# A helical minibinder against a folate-pathway pyrophosphokinase

The target is 2-amino-4-hydroxy-6-hydroxymethyldihydropteridine pyrophosphokinase from Gammaproteobacteria, an enzyme of folate biosynthesis. The site is a patch of helix and loop where hydrophobic side chains lie among charged ones and exposed backbone.

Target sequence: MNHAWLGIGSNVDPERNVRYAIDALRTAFPVIELSPLYRSRAVGFEGADFINLVAGVQTAMTPLELRTWLRNLEDNQGRDRGSPKFSNRVIDVDILLYDDTIMNHPDLVLPRPEILRFAHVLRPLADLSPDLAYPGDGRTIAELREWIALDESGLRPIDPGFLAWD

Starting binder, 63 residues: SDPFDALEPMNQILALHVYMNHINAYKAEYGPEALTEENLARLYDEAMEEFLERLAAWKKKRQ

Predicted structure:
């Protein structure tokens, strides 16, 4: 079994679409853990607020098999891949990390570069797995969050009650 | 010589974040017009010094 970290985001009916994606992930990956959830405002452009989180899963799929599986999940939720990049997102589920794998494949780059660029990725990842070593570097996610000091002021923790089942 | 060029790629990325944070803090205090070429060069030197000290301390702890 391998460990994967998934970045999850939506700005179209985001509570419904995040819940749907989480339900699909729980069915497919019985060993799953969720970070705190964050709402973020669009700053400098018009757009609905995002909900973002990170999920940790155990999987027997390879990185490329998992990427294909996640792409099918996104397609089944009605993601329009012909839309402009950074437009409205029904659901995005991206692989951030897969064990200590370093990969530069045309369809999948690991570790995902966005981890070091965006607080809406780095903050929930650090909440979930603060002591995880960043592949190829040796600093932990918590250390990298401190070193990079991305602006987190636009992130608002939200109540995950809409995900409650039990 | 520029110590940035001797850094491994990951440390170059982190050094640039430290520099960007210095620029943003300076701009927030003094406004964007204060980002002259002279001030950017000084901020770079300050950020690089800070980064290299932190990197050396971190490497020492892990030996």
């Amino acid at each position: 079994m391998n460990h994967a970290w998934l970045g999850i985001g939506s700005n179209v009916d985001p509570e419904r679409n995040v819940r749907y994606a989480i339900d699909a992930l729980r069915t497919a990956f019985p060993v799953i853990e969720l970070s705190p959830l964050y709402r973020s405002r669009a700053v400098g452009f018009e757009g609905a607020d995002f909900i973002n989180l990170v999920a940790g899963v155990q999987t027997a799929m390879t990185p490329l098999e998992l990427r294909t599986w996640l792409r099918n999940l996104e397609d089944n939720q009605g993601r329009d891949r012909g839309s402009p990049k950074f437009s409205n997102r029904v659901i995005d589920v991206d692989i951030l990390l897969y064990d200590d794998t370093i990969m530069n494949h045309p369809d999948l780059v690991l570790p995902r570069p966005e981890i070091l660029r965006f607080a809406h990725v780095l903050r929930p990842l650090a909440d979930l797995s603060p002591d995880l070593a960043y592949p190829g570097d040796g600093r932990t996610i918590a250390e990298l969050r401190e070193w990079i000091a991305l602006d987190e002021s636009g992130l608002r923790p939200i109540d995950p009650g809409f995900l409650a089942w039990d | 010589s520029d110590p940035f060029d001797a850094l491994e790629p990951m440390n170059q990325i982190l050094a640039l974040h430290v520099y960007m944070n210095h620029i943003n803090a300076y701009k927030a205090e003094y406004g964007p017009e204060a980002l002259t070429e002279e001030n950017l060069a000084r901020l770079y030197d300050e950020a690089m010094e800070e980064f290299l000290e932190r990197l050396a301390a971190w490497k020492k702890k892990r030996q």

All structures here are computed, and every statement about binding rests on a prediction of interface quality, not on a measurement. Residues numbered above 100 belong to the target, and all others to the binder.

The target presents Leu116, Glu143, Leu144, Glu146, Trp147 and Ile148 on helices, and Tyr134, Asp137, Gly138, Arg139, Ala149 and Leu150 on loops. On helix 1 of the starting binder, Met10 and Leu14 pack against this surface, while Asn11, His17 and Asn21 form hydrogen bonds. On helix 2, Phe51, Arg54, Leu55 and Trp58 gather around the target's Trp147. Each variant adds one mutation to the working design, the best found so far, and is compared with it.

## Helix 2 against Trp147

R54K, on helix 2, is predicted to strengthen binding, and this variant becomes the working design. Both arginine and lysine pack on the target's Trp147, so the contacts do not account for the gain. One possibility is that the slimmer lysine lies more easily along the indole while keeping a positive charge near the target's Glu146.

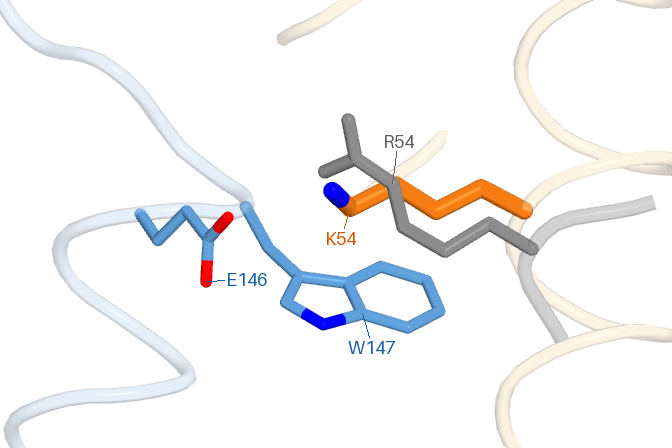
R54K beside the target's Glu146 and Trp147, with the old side chain in gray, the new one in orange and target residues in blue. In every panel, a dashed line is a polar contact in that particular model; the discussion ignores those that don't recur across predictions.

F51M, about one turn earlier on the same helix, underperforms in silico and is not kept. Methionine still packs on Trp147, as Phe51 does. The difference may lie in the quality of that packing, since a rigid aromatic ring offers an indole a broader, better-defined surface than a flexible thioether chain does.

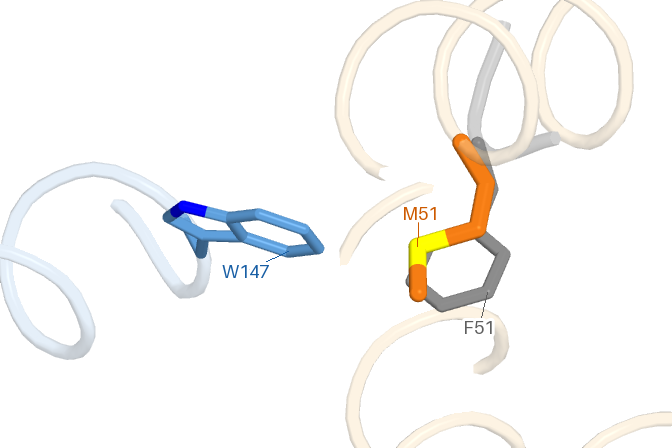
F51M with the target's Trp147.

## Helix 1 at Arg139 and Leu144

For L14Y, on helix 1, the predicted effect is strongly negative, and leucine stays. Leu14 sits centrally, touching the target's Arg139, Leu144, Trp147 and Ile148. With tyrosine, the binder can no longer be placed on the target with confidence. A long ring ending in a hydroxyl is probably too bulky for the space these residues enclose.

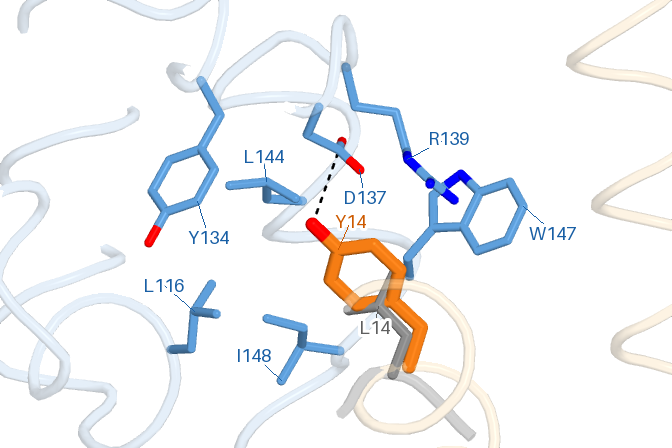
L14Y among the target's Leu116, Tyr134, Asp137, Arg139, Leu144, Trp147 and Ile148.

L14N is expected to reduce affinity sharply and is also discarded. No reliable model of the complex emerges. Asparagine is close to leucine in size, but it would put a polar amide where leucine meets the greasy side chains of Leu144, Trp147 and Ile148. Taken together, the two mutations suggest that this position needs both moderate size and a nonpolar surface.

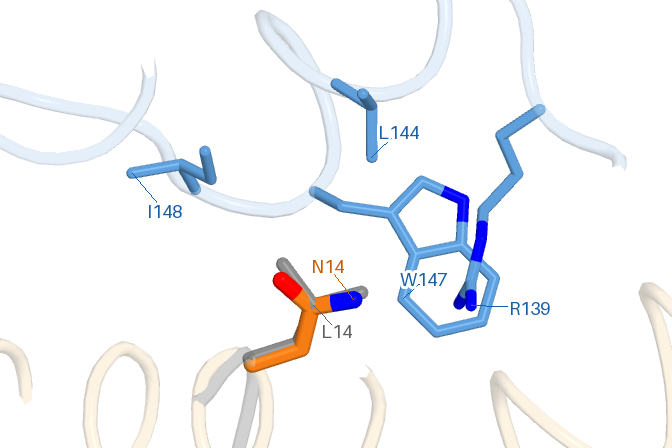
L14N laid onto the earlier design's pose, with the target's Arg139, Leu144, Trp147 and Ile148.

N11I, nearby on helix 1, is computed to be highly unfavorable, so asparagine is retained. Asn11 forms a hydrogen bond to the target's Arg139, whereas the isoleucine variant has no dependable bound arrangement. Isoleucine's side chain cannot form that bond and may leave the arginine facing hydrocarbon in place of a polar partner.

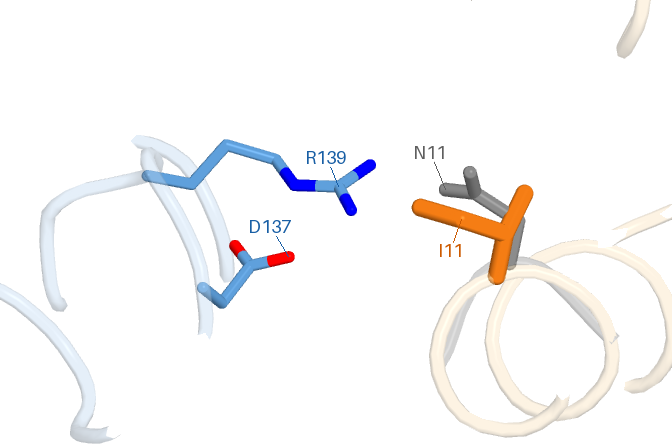
N11I superposed on the earlier design's pose, with the target's Asp137 and Arg139.

## Helix 2 from Trp147 to the Gly138 loop

F51R is predicted to weaken binding greatly and is dropped. Phe51 rests on Trp147, but with arginine there the position of the whole binder becomes uncertain. Arginine can stack on tryptophan, yet here it would bring a charge into a nonpolar cluster, not far from the target's own Arg139. The order of phenylalanine, then methionine, then arginine is consistent with a preference for a hydrophobic residue, ideally an aromatic one.

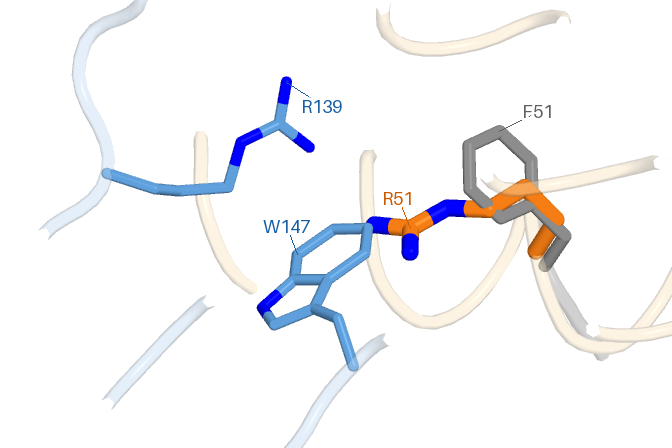
R51 of the F51R variant laid onto the earlier design's pose, with the target's Arg139 and Trp147.

W58F, farther along helix 2, underperforms by a wide margin in silico, and tryptophan remains. In the working design, Trp58 packs on the target's Gly138, Arg139 and Trp147. Phenylalanine keeps the latter two but no longer reaches Gly138. Glycine leaves its backbone open to close approach by a flat ring, and the larger indole appears necessary to span from that loop to Trp147. Phenylalanine also lacks a hydrogen-bond donor, although the bond from Trp58 to Glu143 in the starting model is not a consistent feature.

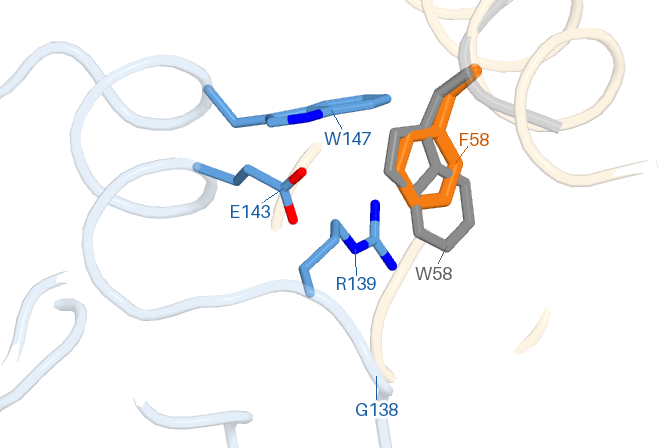
W58F with the target's Gly138, Arg139, Glu143 and Trp147.

R62Q, near the end of helix 2, leaves predicted binding essentially unchanged and is not adopted. Arg62 only grazes the target's Gly138, and glutamine makes no persistent contact. Neither that slight touch nor the positive charge seems to contribute much.

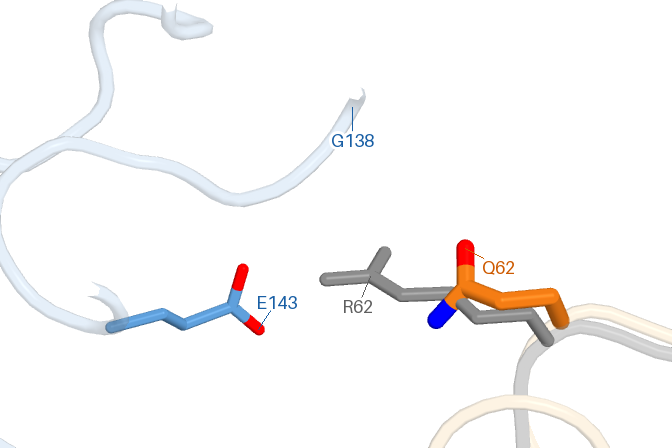
R62Q near the target's Gly138 and Glu143.

The predicted effect of R62K is likewise neutral, so arginine stays. Lysine preserves the charge and brushes Gly138 just as lightly. Position 62 behaves like a residue on the rim, where long polar side chains are largely interchangeable.

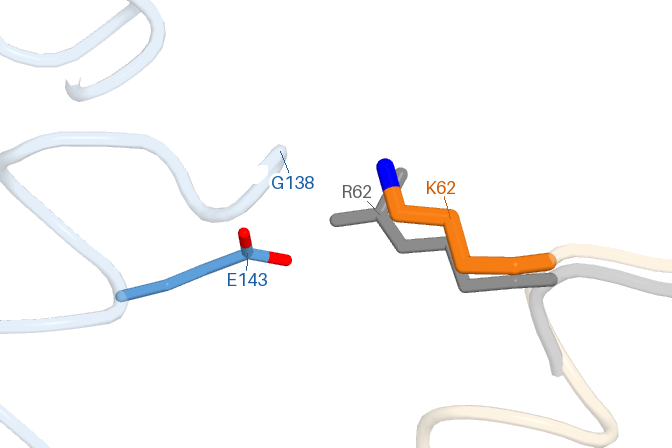
R62K near the target's Gly138 and Glu143.

K54L is expected to reduce affinity, and the working design keeps its lysine. Leucine packs on Trp147 as lysine does, so simply touching the indole is not enough. The loss may reflect removal of the positive charge near Glu146, or a poorer fit of the branched side chain. Since lysine also outperforms arginine in silico, charge alone is unlikely to be the whole explanation.

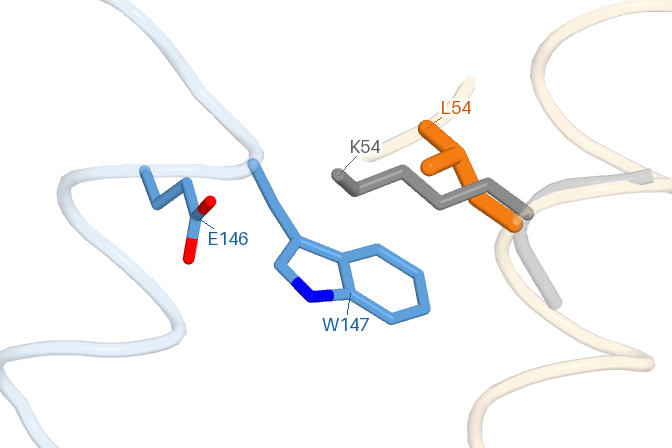
K54L beside the target's Glu146 and Trp147.

## The binder's loop and the Ile148 side of the site

P32E, in a loop of the binder, is computed to be neutral and is not carried forward. Neither proline nor glutamate has a lasting contact with the target. The added charge and backbone freedom are apparently too remote to affect the interface.

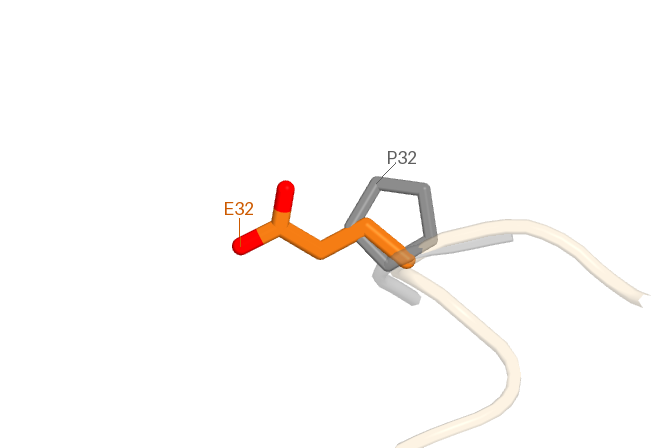
P32E, with no target residue close enough to be drawn.

H17M, on helix 1, has a large negative predicted effect, and histidine is kept. His17 forms a hydrogen bond to the backbone of the target's Leu116 and packs on Ile148. Methionine packs on both residues but cannot replace the bond, and the binder's Leu14 also loses its contact with Trp147. The histidine may therefore help set helix 1 in position, a role that extra hydrophobic contact does not fill.

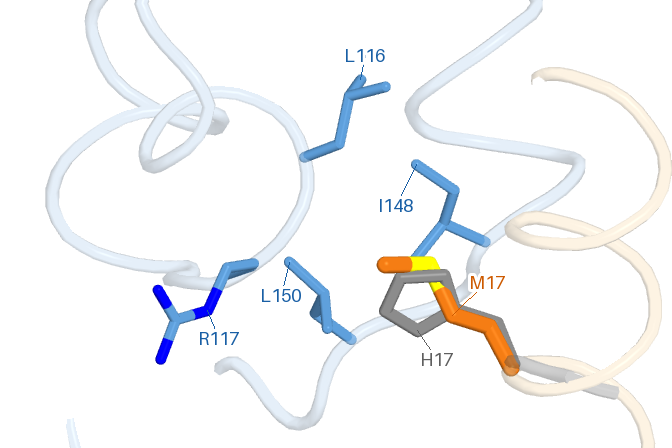
H17M with the target's Leu116, Arg117, Ile148 and Leu150.

M20R, about one turn farther along helix 1, is expected to enhance affinity and joins R54K in the working design. Met20 has no stable contact with the target, whereas arginine forms a hydrogen bond to the backbone of Ile148. Backbone carbonyls at the end of a helix often lack partners within it, and a long, positively charged donor suits them well. This new bond, alongside the one from Asn21, is the likely source of the gain.

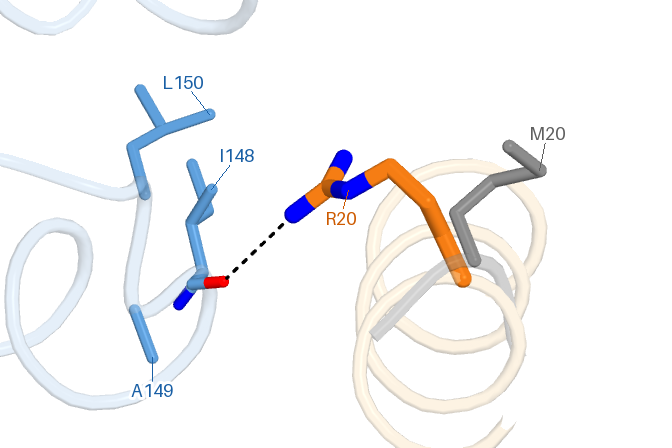
M20R with the target's Ile148, Ala149 and Leu150.

## Positions in and around the hydrophobic patch

K59Q, on helix 2, makes no appreciable difference to predicted binding, and lysine is left in place. Although it follows Trp58 in sequence, position 59 has no regular contact with the target as either residue. Neighbors on a helix point in different directions, which probably explains their very different sensitivity.

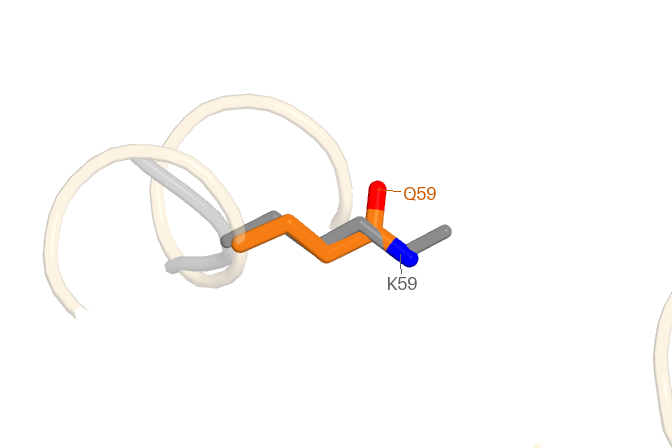
K59Q, with no target residue near enough to appear.

M10D, on helix 1, is predicted to weaken binding severely and is rejected. Met10 packs on the target's Leu116, Tyr134, Asp137 and Leu144, while the aspartate variant cannot be modelled in any trustworthy position. Aspartate is too short to cover the same surface, and it would place a negative charge among nonpolar groups and close to Asp137. Either could account for the result.

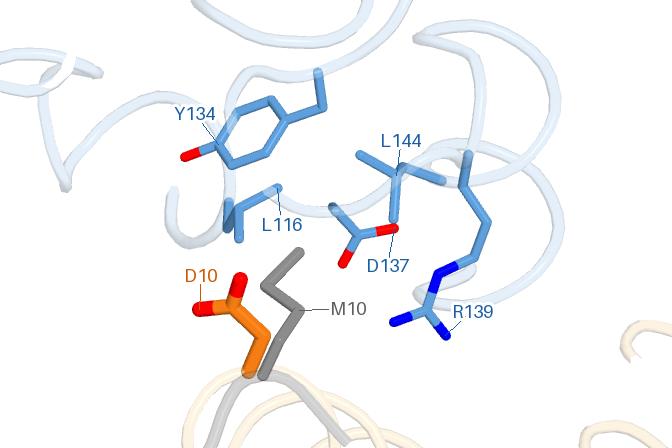
M10D among the target's Leu116, Tyr134, Asp137, Arg139 and Leu144.

V18A, also on helix 1, outperforms the working design in silico and is carried forward with R54K and M20R. Val18 has only a glancing contact with Trp147, and alanine has no steady one, so no new interaction explains the improvement. Alanine favors helices more than the β-branched valine does, and its small size may let neighboring residues settle around the indole.

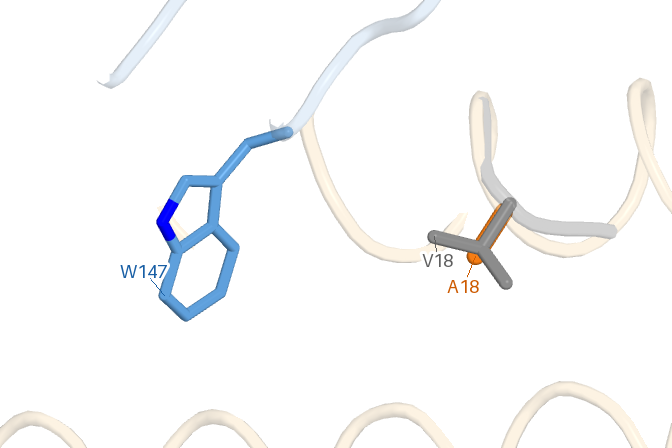
V18A with the target's Trp147.

R62Q, now tested in a design that also carries M20R and V18A, again has a negligible predicted effect and is not retained. Here both arginine and glutamine skim Gly138, supporting the view that the end of helix 2 adds little to the interface.

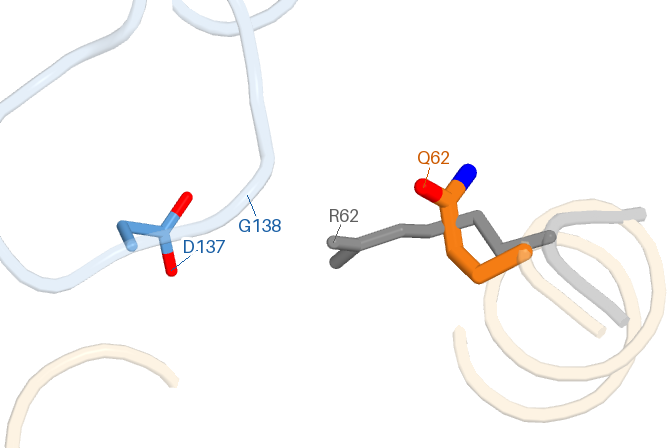
R62Q near the target's Asp137 and Gly138.

## The assembled interface

The best design overall combines V18A, M20R and R54K. It far outperforms the starting binder in silico, and its interface is predicted with confidence.

Final sequence: SDPFDALEPMNQILALHAYRNHINAYKAEYGPEALTEENLARLYDEAMEEFLEKLAAWKKKRQ

The original packing residues all remain engaged. In this model, Arg20 bonds to the backbone of the target's Ile148, Lys54 forms a salt bridge with Glu146 while lying on Trp147, and Ile13 packs on Leu116. The salt bridge fits the proposed role of charge at position 54, although it is not seen when R54K is first introduced.

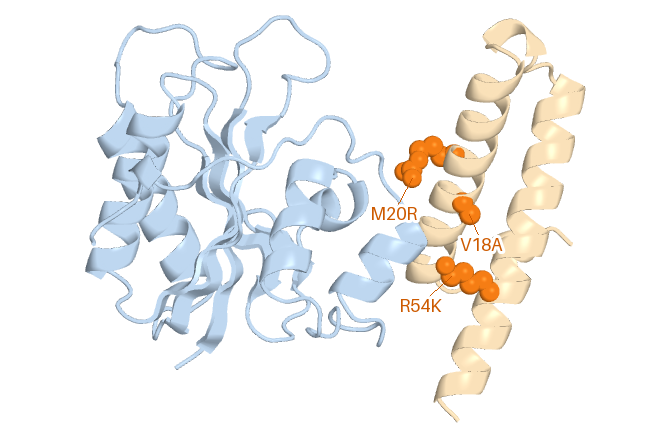
The whole final complex, with the target in pale blue, the binder in pale orange and side chains that differ from the start as orange spheres.

## What the target asks of a binder

The predictions favor a closely fitted hydrophobic center. On helix 1, this means a long nonpolar side chain such as Met10 against the target's Leu116, Tyr134 and Leu144, and a medium aliphatic one such as Leu14 between Leu144, Trp147 and Ile148. On helix 2, they favor an aromatic Phe51 on Trp147 and a full indole at position 58 reaching the Gly138 loop. Leu55 also packs on Trp147 but is untested.

Around this center, the models favor polar side chains with specific partners: Asn11 for Arg139, His17 for the backbone of Leu116, Arg20 for the backbone of Ile148, and Lys54 near Glu146. Asn21, also untested, supplies a second bond to the Ile148 backbone. Alanine is preferred to valine at position 18, while positions 32, 59 and 62 are indifferent to the mutations tried.

The changes the predictions argue against are charged or polar groups at positions 10, 14 and 51, extra bulk at 14, a smaller ring at 58, loss of the ring at 51, and hydrophobic replacements for the polar residues at 11, 17 and 54.